Client: The site is a largely helical patch on an SGNH hydrolase-type esterase domain-containing protein, where acids and bases crowd around a few greasy side chains. How can a nanobody cover that mixture without stranding charges away from water?

Target: MPLGGSITYGSKSSDGNGYRMPLCKLLAADGHAVEMLGSRRAGTMAQNRHEGWRGFRIDQLQAKVVQSVSRFSPDVITFNAGSNDCRQQYEIDTAGRRVRHLLEGLWAASPRTTIVLSTLVRSADEKAEEAVSRVNEQIWGISEELVAAGRKLVMVDMHVKALGLEHLADGTHPNDEGYAEMARIWYDGIKEAELKGFLL

Starting nanobody: QVQLQESGGGLVQAGGSLRLSCAASGSDVSDYDFGWYRQAPGKEREFVAGILSNGSTNYADSVKGRFTISRDNDTVYLQMNSLKPEDTAVYYCAALLSVTSWRAASRLYWGQGTQVTVSS

This is the structural model for those sequences.
């Protein structure tokens, strides 16, 4: 289940699929029977369900996505949220706690689910990027605590050189090449989850 | 960082056995989780078996009861028994450092692969 905001939705991709179609292709090439889950539909791909909510902050996602996860009980969530908090300069110092609270809500709704949690993609906007760095530090911090508590959590880093400013369509959302790179990063995280035995 | 070298692949008849080895070298090898993946022609890699740094093991359903993963210091082994033609693939060793620190993502390293061919 792809879960988050406008990047998860696939905003600024040429086909509306964002990272979701490249990721589905990588997993299908492994011989997996992939089912994309979520309460929403977007893009041209056949399996176009997702849990991306454009413009939503971490706190705004809670009610929408917890109910969806309870309904679908996904094997894996690809979780990317907090970019709108950074763009809006909204309570940046509490972002980590708000992410943790949301993740705990998702596991309460679906205890068997593995979450692949990402850091935020870089922003071309200087104030937003400063907030991205602070939010990413908090995301790493809560991830350490959740792993120590025995949660089915895998971390991936979307704030990497391979996702540079040239991979952004509008300084915020990835272009098609940026989305393909996100898909490879997600795929590696899912391989880690397999190795750890999270995917039974 | 770690470097991985697989060995022990080859040609074997169905019902036979092989033992694959993965020699790990580098810093902090004892902190790594290890696994075996395989890739058949025209397919991407699939999970075979994993051994965590705490000694816990897990297996794909297709190999359960036939394959055994084990570790001796810096060498990871895959004992493959009751081999079938469907087990024909390139077998890759993987090493994973699960990073829980605020500064780094998890690191997944791959070996070069070793060919296993199971004839009928």
């Amino acid at each position: 289940m792809p879960l988050g905001g406008s990047i998860t939705y696939g905003s600024k991709s040429s086909d509306g699929n964002g990272y979701r179609m490249p990721l589905c292709k990588l997993l299908a090439a492994d011989g997996h029977a992939v089912e994309m889950l979520g309460s929403r539909r977007a893009g041209t791909m056949a399996q176009n369900r997702h849990e991306g909510w454009r413009g939503f902050r971490i706190d705004q996602l809670q009610a929408k996505v917890v109910q969806s996860v309870s309904r679908f009980s996904p094997d894996v969530i690809t979780f990317n949220a907090g970019s709108n908090d950074c763009r809006q300069q909204y309570e940046i110092d509490t972002a980590g706690r708000r992410v943790r609270h949301l993740l705990e809500g998702l596991w309460a709704a679906s205890p068997r689910t593995t979450i692949v949690l990402s850091t935020l993609v870089r922003s071309a906007d200087e104030k937003a990027e400063e907030a991205v760095s602070r939010v990413n530090e908090q995301i790493w911090g809560i991830s350490e605590e959740l792993v120590a508590a025995g949660r089915k959590l895998v971390m991936v880093d979307m704030h990497v050189k391979a996702l540079g400013l040239e991979h952004l369509a509008d300084g915020t959302h990835p272009n098609d090449e940026g989305y393909a790179e996100m898909a490879r990063i997600w795929y590696d995280g899912i391989k880690e989850a397999e190795l750890k035995g999270f995917l039974l | 960082q770690v470097q991985l070298q697989e060995s022990g692949g080859g040609l074997v008849q169905a019902g036979g056995s092989l033992r694959l080895s993965c020699a790990a070298s580098g810093s902090d090898v004892s902190d790594y989780d290890f696994g075996w993946y395989r890739q058949a022609p025209g397919k991407e890699r699939e999970f075979v078996a994993g051994i965590l740094s705490n000694g816990s093991t897990n297996y794909a359903d297709s190999v359960k009861g036939r394959f055994t993963i084990s570790r001796d210091n810096d060498t990871v082994y895959l004992q493959m028994n009751s081999l079938k033609p469907e087990d024909t693939a390139v077998y890759y060793c993987a090493a994973l450092l699960s990073v829980t620190s605020w500064r780094a993502a998890s690191r997944l390293y791959w070996g070069q692969g070793t060919q296993v061919t199971v004839s009928s």

Consultant: Every structure and binding outcome here is a computer prediction, not a measurement. Numbering is sequential along each chain, with no antibody scheme, and all replacements are in the binder. At the outset, our baseline, its Tyr37 and Asn58 hydrogen-bond to the target's backbone, Phe47 rests on target Glu194 and Leu195, and CDR3 lies over target Glu192.

Client: In CDR3, Leu96 packs against target Glu192 and Leu195, and Val99 grazes target Trp140. Would tyrosine in place of both help or hurt?

Consultant: Hurt badly, the prediction says. No reliable pose emerges. The rings may be too bulky, but neither can be blamed alone.

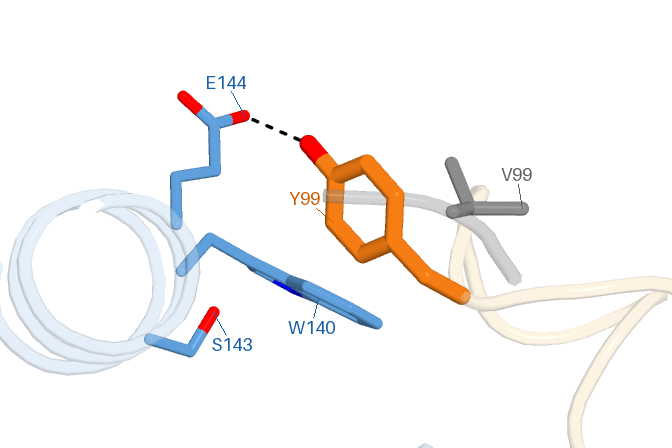
Tyrosine in place of Val99 near target Trp140, Ser143 and Glu144, with old side chains gray, new ones orange and target residues blue. In every panel, a dashed line is a polar contact in that particular model; the text follows the consensus of the predictions, so the two can differ.

Client: Val99 and Trp102 both brush target Trp140. My colleague thinks proline in place of each weakens binding. Is that true?

Consultant: No, predicted binding is comparable, so the baseline stays. Neither proline makes steady contact. Binder Arg103 gains a salt bridge to target Glu137 while Ser98 loses its hydrogen bond to target Glu192, perhaps an even trade.

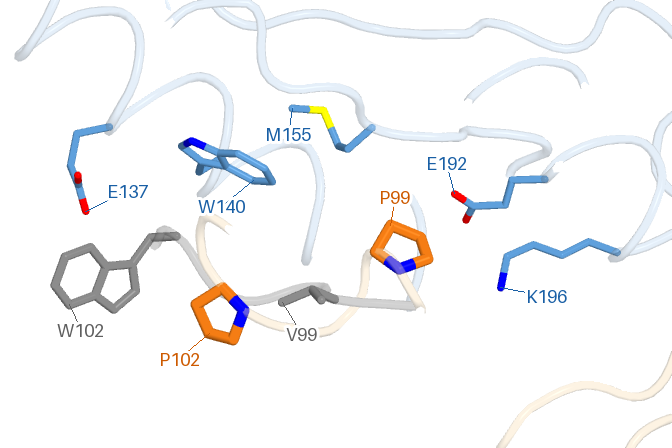
Proline in place of Val99 and Trp102, with target Glu137, Trp140 and Glu192.

Client: Take proline in place of Val99 again, with isoleucine in place of Ser56 and glutamate in place of Ala105, two residues without steady contacts. Is binding tightened or loosened?

Consultant: Tightened, by the look of the model, and this mutant becomes the baseline. Pro99 packs on target Trp140 and Val156, and Glu105 on Val160, although binder Ser106 loses a hydrogen bond to Glu192. Ile56 makes no lasting contact. Covering more nonpolar surface may explain the gain, but proline brought none with its earlier partner.

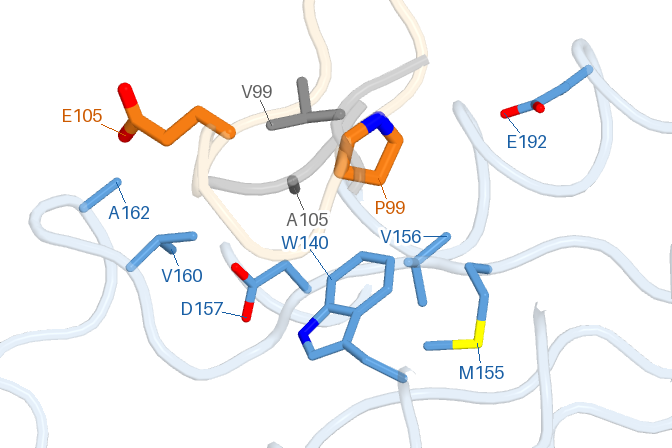
Proline in place of Val99 and glutamate in place of Ala105 near target Trp140, Val156 and Val160, with the old binder laid onto the new pose.

Client: Ser106 skims target Asp188, and Leu108 lies against target Tyr187, Asp188 and Lys191. Is glycine in place of Ser106, with phenylalanine in place of Leu108, favourable?

Consultant: No, strongly unfavourable in the prediction, with no dependable pose. The ring might crowd the helix, or glycine might slacken the loop.

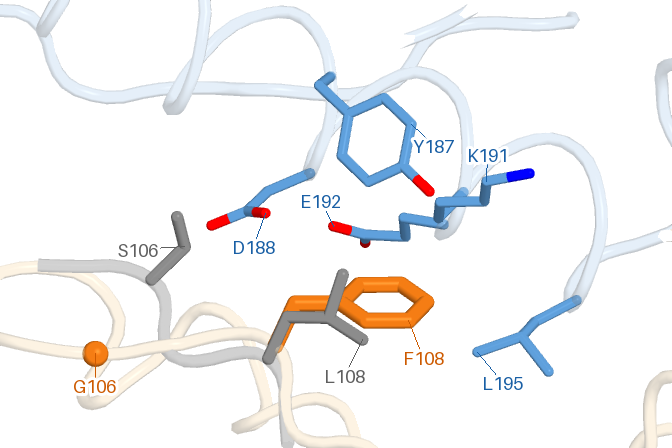
Glycine in place of Ser106 and phenylalanine in place of Leu108, laid onto the earlier pose by target Tyr187, Asp188 and Lys191.

Client: Asp33 in CDR1 sits near target Glu192, and Trp102 now has no steady contact. What's the verdict on isoleucine in place of Asp33 and proline in place of Trp102?

Consultant: Favourable: predicted binding improves greatly, and both join the baseline. Ile33 packs on target Leu195, while Pro102 makes no steady contact. Exchanging repulsion between acids for hydrophobic packing is the likeliest reason, though that replacement is not isolated.

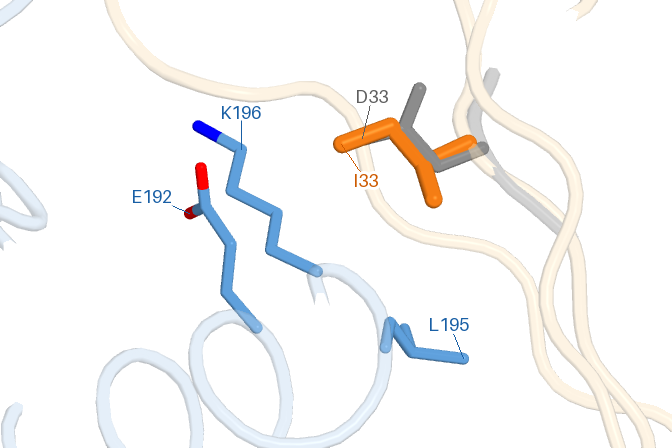
Isoleucine in place of Asp33 beside target Glu192, Leu195 and Lys196.

Client: Is arginine in place of Ile33, with glycine in place of Ser98, deleterious? They touch target Leu195 and hydrogen-bond to Glu192, respectively.

Consultant: Yes, severely so in the model, which finds no convincing pose. Arginine might seem suited to the nearby acid, but it also brings positive charge toward target Lys196, and glycine has no hydroxyl to offer.

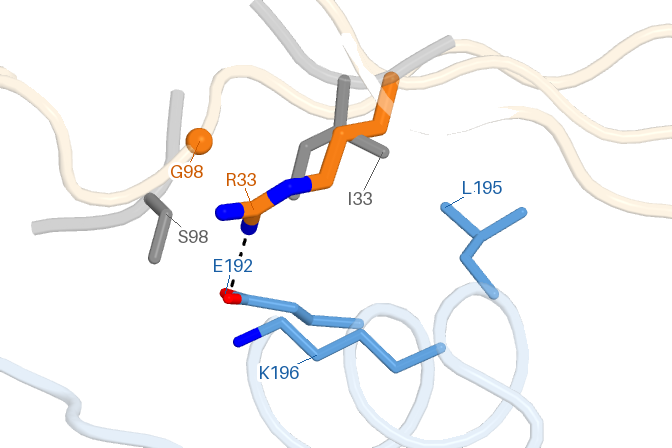
Arginine in place of Ile33 and glycine in place of Ser98, with target Glu192, Leu195 and Lys196.

Client: Leu96 rests on target Glu192, Thr100 grazes Trp140, and Arg103 has no steady partner. Would proline in place of Leu96, isoleucine in place of Thr100 and tyrosine in place of Arg103 help or hurt?

Consultant: Hurt, with far weaker predicted binding and no settled pose. Proline could distort the base of CDR3, though the other replacements may contribute.

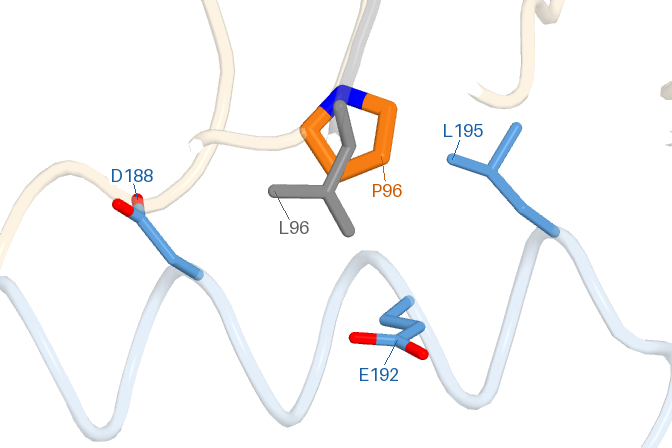
Proline in place of Leu96, laid onto the earlier pose near target Asp188, Glu192 and Leu195.

Client: Asn58 in CDR2 hydrogen-bonds to the backbone of target Leu195 and packs on Lys196 and Gly197; Ser98 bonds to Glu192. Is my colleague right that valine in place of Asn58, with glycine in place of Ser98, binds more poorly?

Consultant: Yes, the prediction agrees. Val58 keeps only the Lys196 contact, and Gly98 loses touch. Neither has a side chain that can hydrogen-bond, which probably explains the drop.

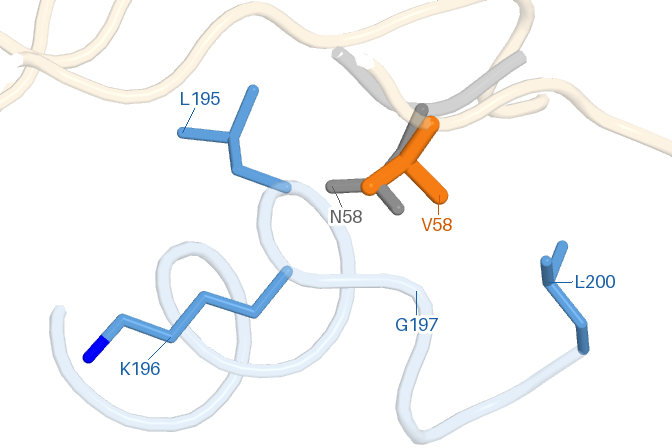
Valine in place of Asn58 beside target Leu195, Lys196 and Gly197.

Client: Leu96 and Ser98 meet target Glu192, and Ser106 skims Asp188. With phenylalanine in place of Leu96, threonine in place of Ser98 and lysine in place of Ser106, is binding tightened or loosened?

Consultant: Much loosened, as modelled. Phe96 packs on Asp188 and Glu192, but Thr98 only grazes Glu192, Lys106 finds no partner, and binder Asn58 loses its backbone bond. Keeping a hydroxyl at 98 is apparently not enough here.

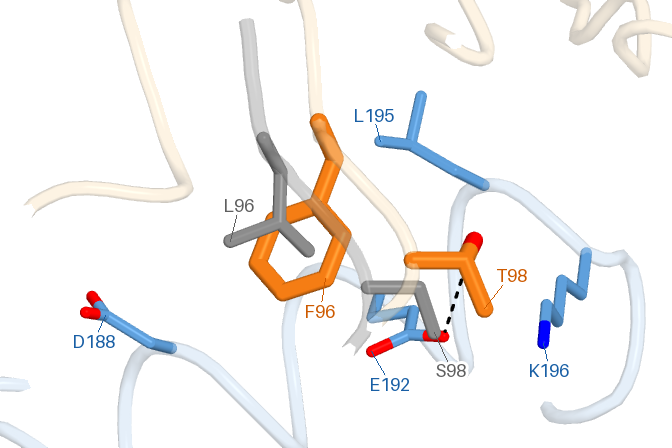
Phenylalanine in place of Leu96 and threonine in place of Ser98, with target Asp188 and Glu192.

Client: Ser101 brushes target Trp140, and Arg103 holds nothing steadily. Is glycine in place of each a favourable change?

Consultant: Yes, it is predicted to be favourable, and both are carried forward. The glycines lightly touch target Asp157, Gly101 still brushes Trp140, and binder Leu96 gains packing on Asp188. Such faint contacts explain little; perhaps the loop settles more easily.

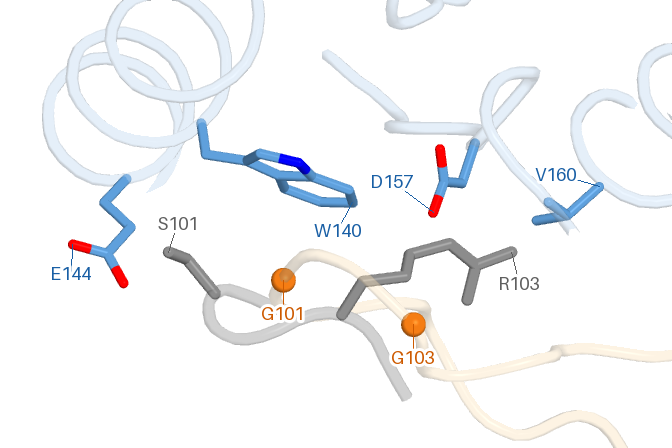
Glycine in place of Ser101 and Arg103 near target Trp140 and Asp157.

Client: Gly50 grazes target Leu195, and Asn58 now bonds to the backbone of both Leu195 and Lys196. What's the verdict on tryptophan in place of Gly50 and serine in place of Asn58?

Consultant: Unfavourable, with much weaker predicted binding and no credible pose. There may be no room for tryptophan, and serine may be too short to reach the backbone.

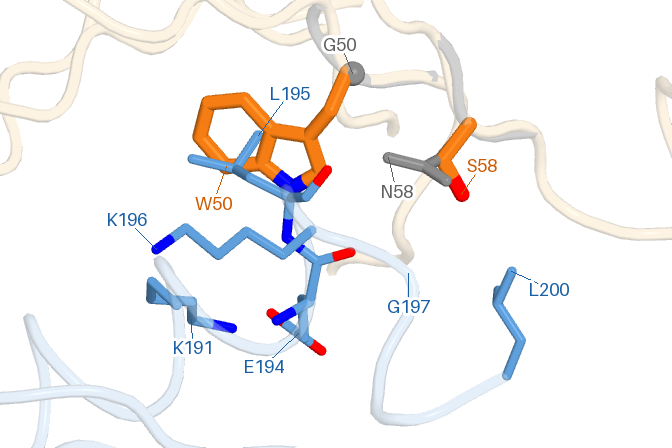
Tryptophan in place of Gly50 and serine in place of Asn58, laid onto the earlier pose by target Leu195 and Lys196.

Client: Ile33 packs on target Glu192 and Leu195, Gly101 skims Trp140 and Asp157, and Arg107 is near the like-charged target Arg184. Is tryptophan in place of Ile33, with phenylalanine in place of Gly101 and tyrosine in place of Arg107, deleterious?

Consultant: Yes, heavily, according to the model. Trp33 packs on Leu195 and Lys196, Phe101 merely brushes Trp140, and Tyr107 has no partner. The pose shifts, and binder Tyr37 trades its Lys191 packing and Glu194 bond for a bond to Leu195's backbone. Added bulk plausibly displaces the nanobody.

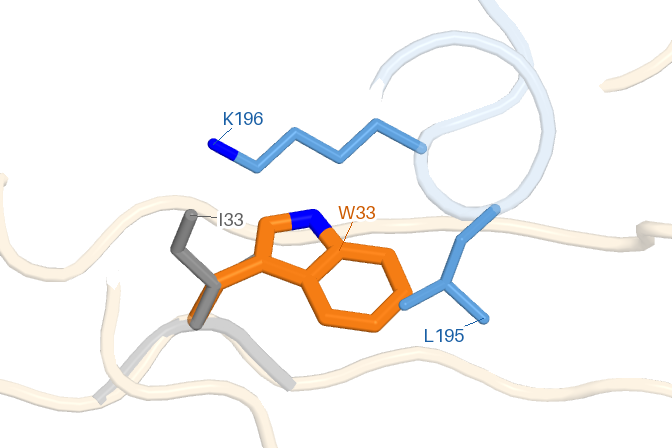
Tryptophan in place of Ile33 near target Leu195 and Lys196, with the old binder laid onto the new pose.

Client: Ser98 bonds to target Glu192, Ser106 skims Asp188, and Arg107 neighbours Arg184. Would phenylalanine in place of Ser98, proline in place of Ser106 and leucine in place of Arg107 help or hurt?

Consultant: Hurt greatly, in the prediction, leaving no trustworthy pose. Any relief of repulsion is presumably outweighed by losing the hydroxyl at 98 or constraining the loop.

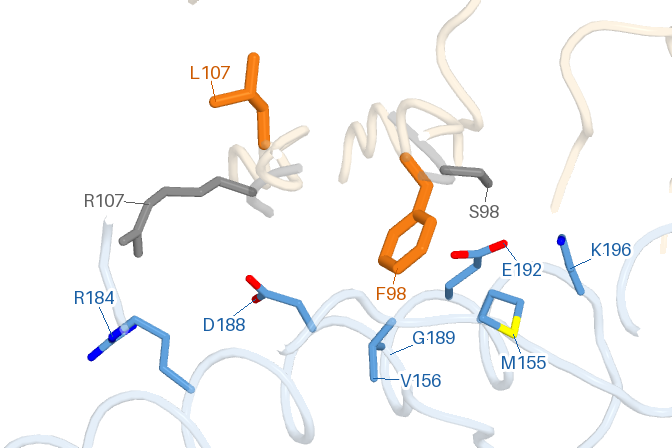
Phenylalanine in place of Ser98 and leucine in place of Arg107, with target Arg184 and Glu192.

Client: Asn58 holds the target's backbone, and Leu96 packs on target Asp188 and Glu192. My colleague expects poorer binding from arginine in place of Asn58 and phenylalanine in place of Leu96. Do you?

Consultant: Yes, it is predicted to be far poorer. Arg58 touches Gly197 but forms no backbone bonds. Phe96 keeps leucine's partners, yet binder Ile33 leaves Glu192 and Leu108 loses its backbone bond to Asp188, suggesting the ring disturbs its neighbours.

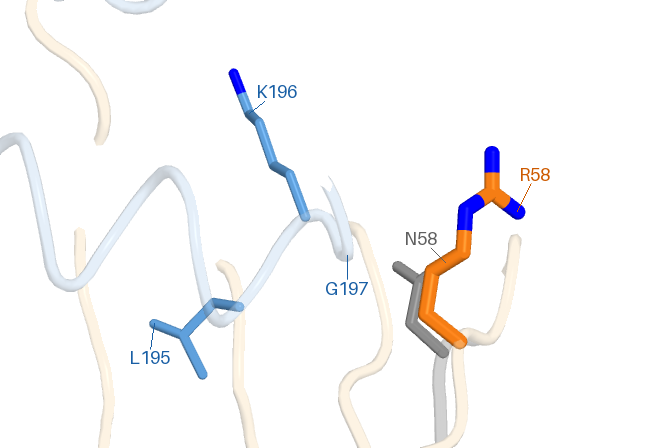
Arginine in place of Asn58 beside target Leu195, Lys196 and Gly197.

Client: Leu96 and Ser98 both engage target Glu192. With tyrosine in place of Leu96 and asparagine in place of Ser98, is binding tightened or loosened?

Consultant: Greatly loosened, by the look of the prediction. Tyr96 keeps the packing and even hydrogen-bonds to Glu192, but Asn98 only grazes that acid and binder Ile33 loses contact with it. The new bond seemingly cannot make up for a poorer fit.

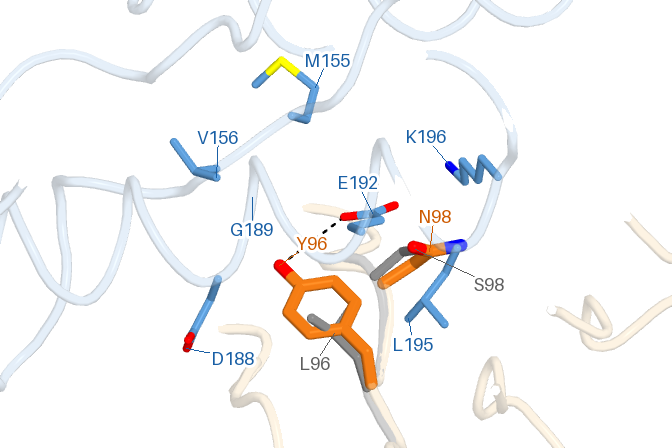
Tyrosine in place of Leu96 and asparagine in place of Ser98, with target Asp188, Glu192 and Lys196.

Client: Gly50 skims target Leu195, and Pro99 packs on target Trp140 and Met155. Is isoleucine in place of Gly50, with methionine in place of Pro99, favourable?

Consultant: No, the model finds it very unfavourable and gives no reliable pose. Position 50 may again be crowded, or the loop may miss proline's rigidity.

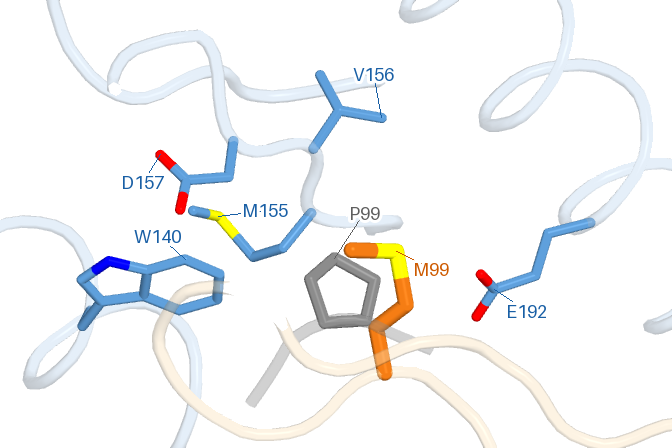
Methionine in place of Pro99 near target Trp140, Met155 and Val156.

Client: What's the verdict on tyrosine in place of Asn58, which bonds to the target's backbone, and glutamine in place of Arg107, near target Arg184?

Consultant: Unfavourable, with weaker predicted binding. Tyr58 packs on Lys196 and Gly197 without the hydrogen bonds, and Gln107 has no steady contact. Binder Gly103 gains a backbone bond to Asp157, but Leu108 loses its bond to Asp188. Losing asparagine's amide probably costs more than removing the repulsion repays.

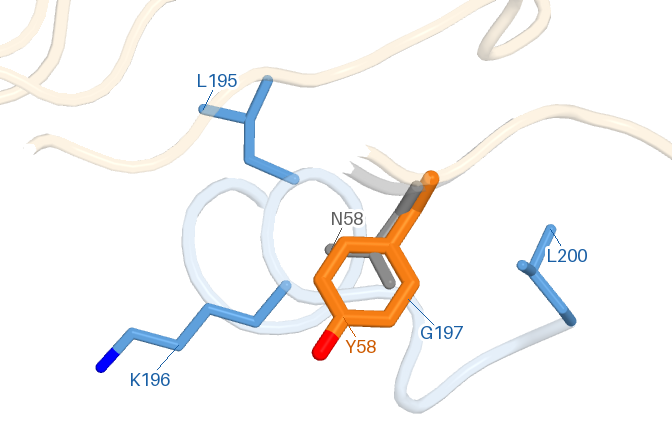
Tyrosine in place of Asn58 beside target Leu195, Lys196 and Gly197.

Client: Which design comes out best?

Consultant: The mutant carrying Ile33, Ile56, Pro99, Gly101, Pro102, Gly103 and Glu105. It is predicted to bind far better than the start, with a confidently modelled interface.

Final nanobody: QVQLQESGGGLVQAGGSLRLSCAASGSDVSDYIFGWYRQAPGKEREFVAGILSNGITNYADSVKGRFTISRDNDTVYLQMNSLKPEDTAVYYCAALLSPTGPGAESRLYWGQGTQVTVSS

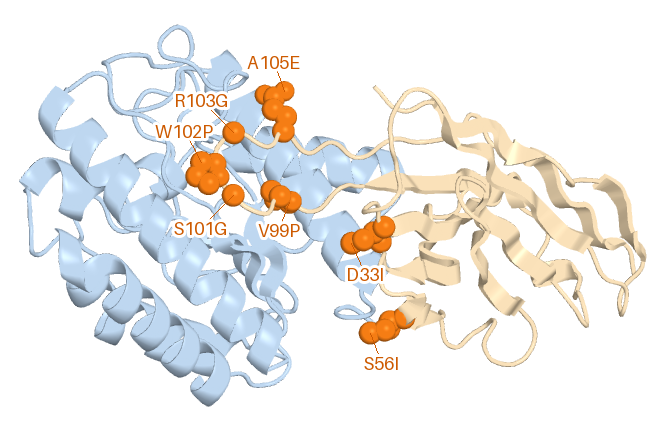
The whole final complex, target pale blue and binder pale orange, with side chains that differ from the start as orange spheres.

Client: So what does this target want from a binder?

Consultant: The predictions favour close, moderately sized hydrophobic packing along the helix from target Tyr187 to Lys196, supplied by binder Ile33, Leu96 and Leu108 alongside framework Tyr37 and Phe47. They favour short polar side chains at the anchoring points: Asn58 for the backbone of target Leu195 and Lys196, and Ser98 for Glu192. Binder Pro99 and Pro102 cover target Trp140, with glycines at 101 and 103, while framework Glu44 and Arg45 meet the target's Asp30, Gly31 and His32.

They argue against charge or a large ring at 33, rings or proline at 96, bulk at 50, and giving up Asn58 or Ser98, even to relieve repulsion elsewhere. Since every mutant combines replacements, these preferences remain inferences.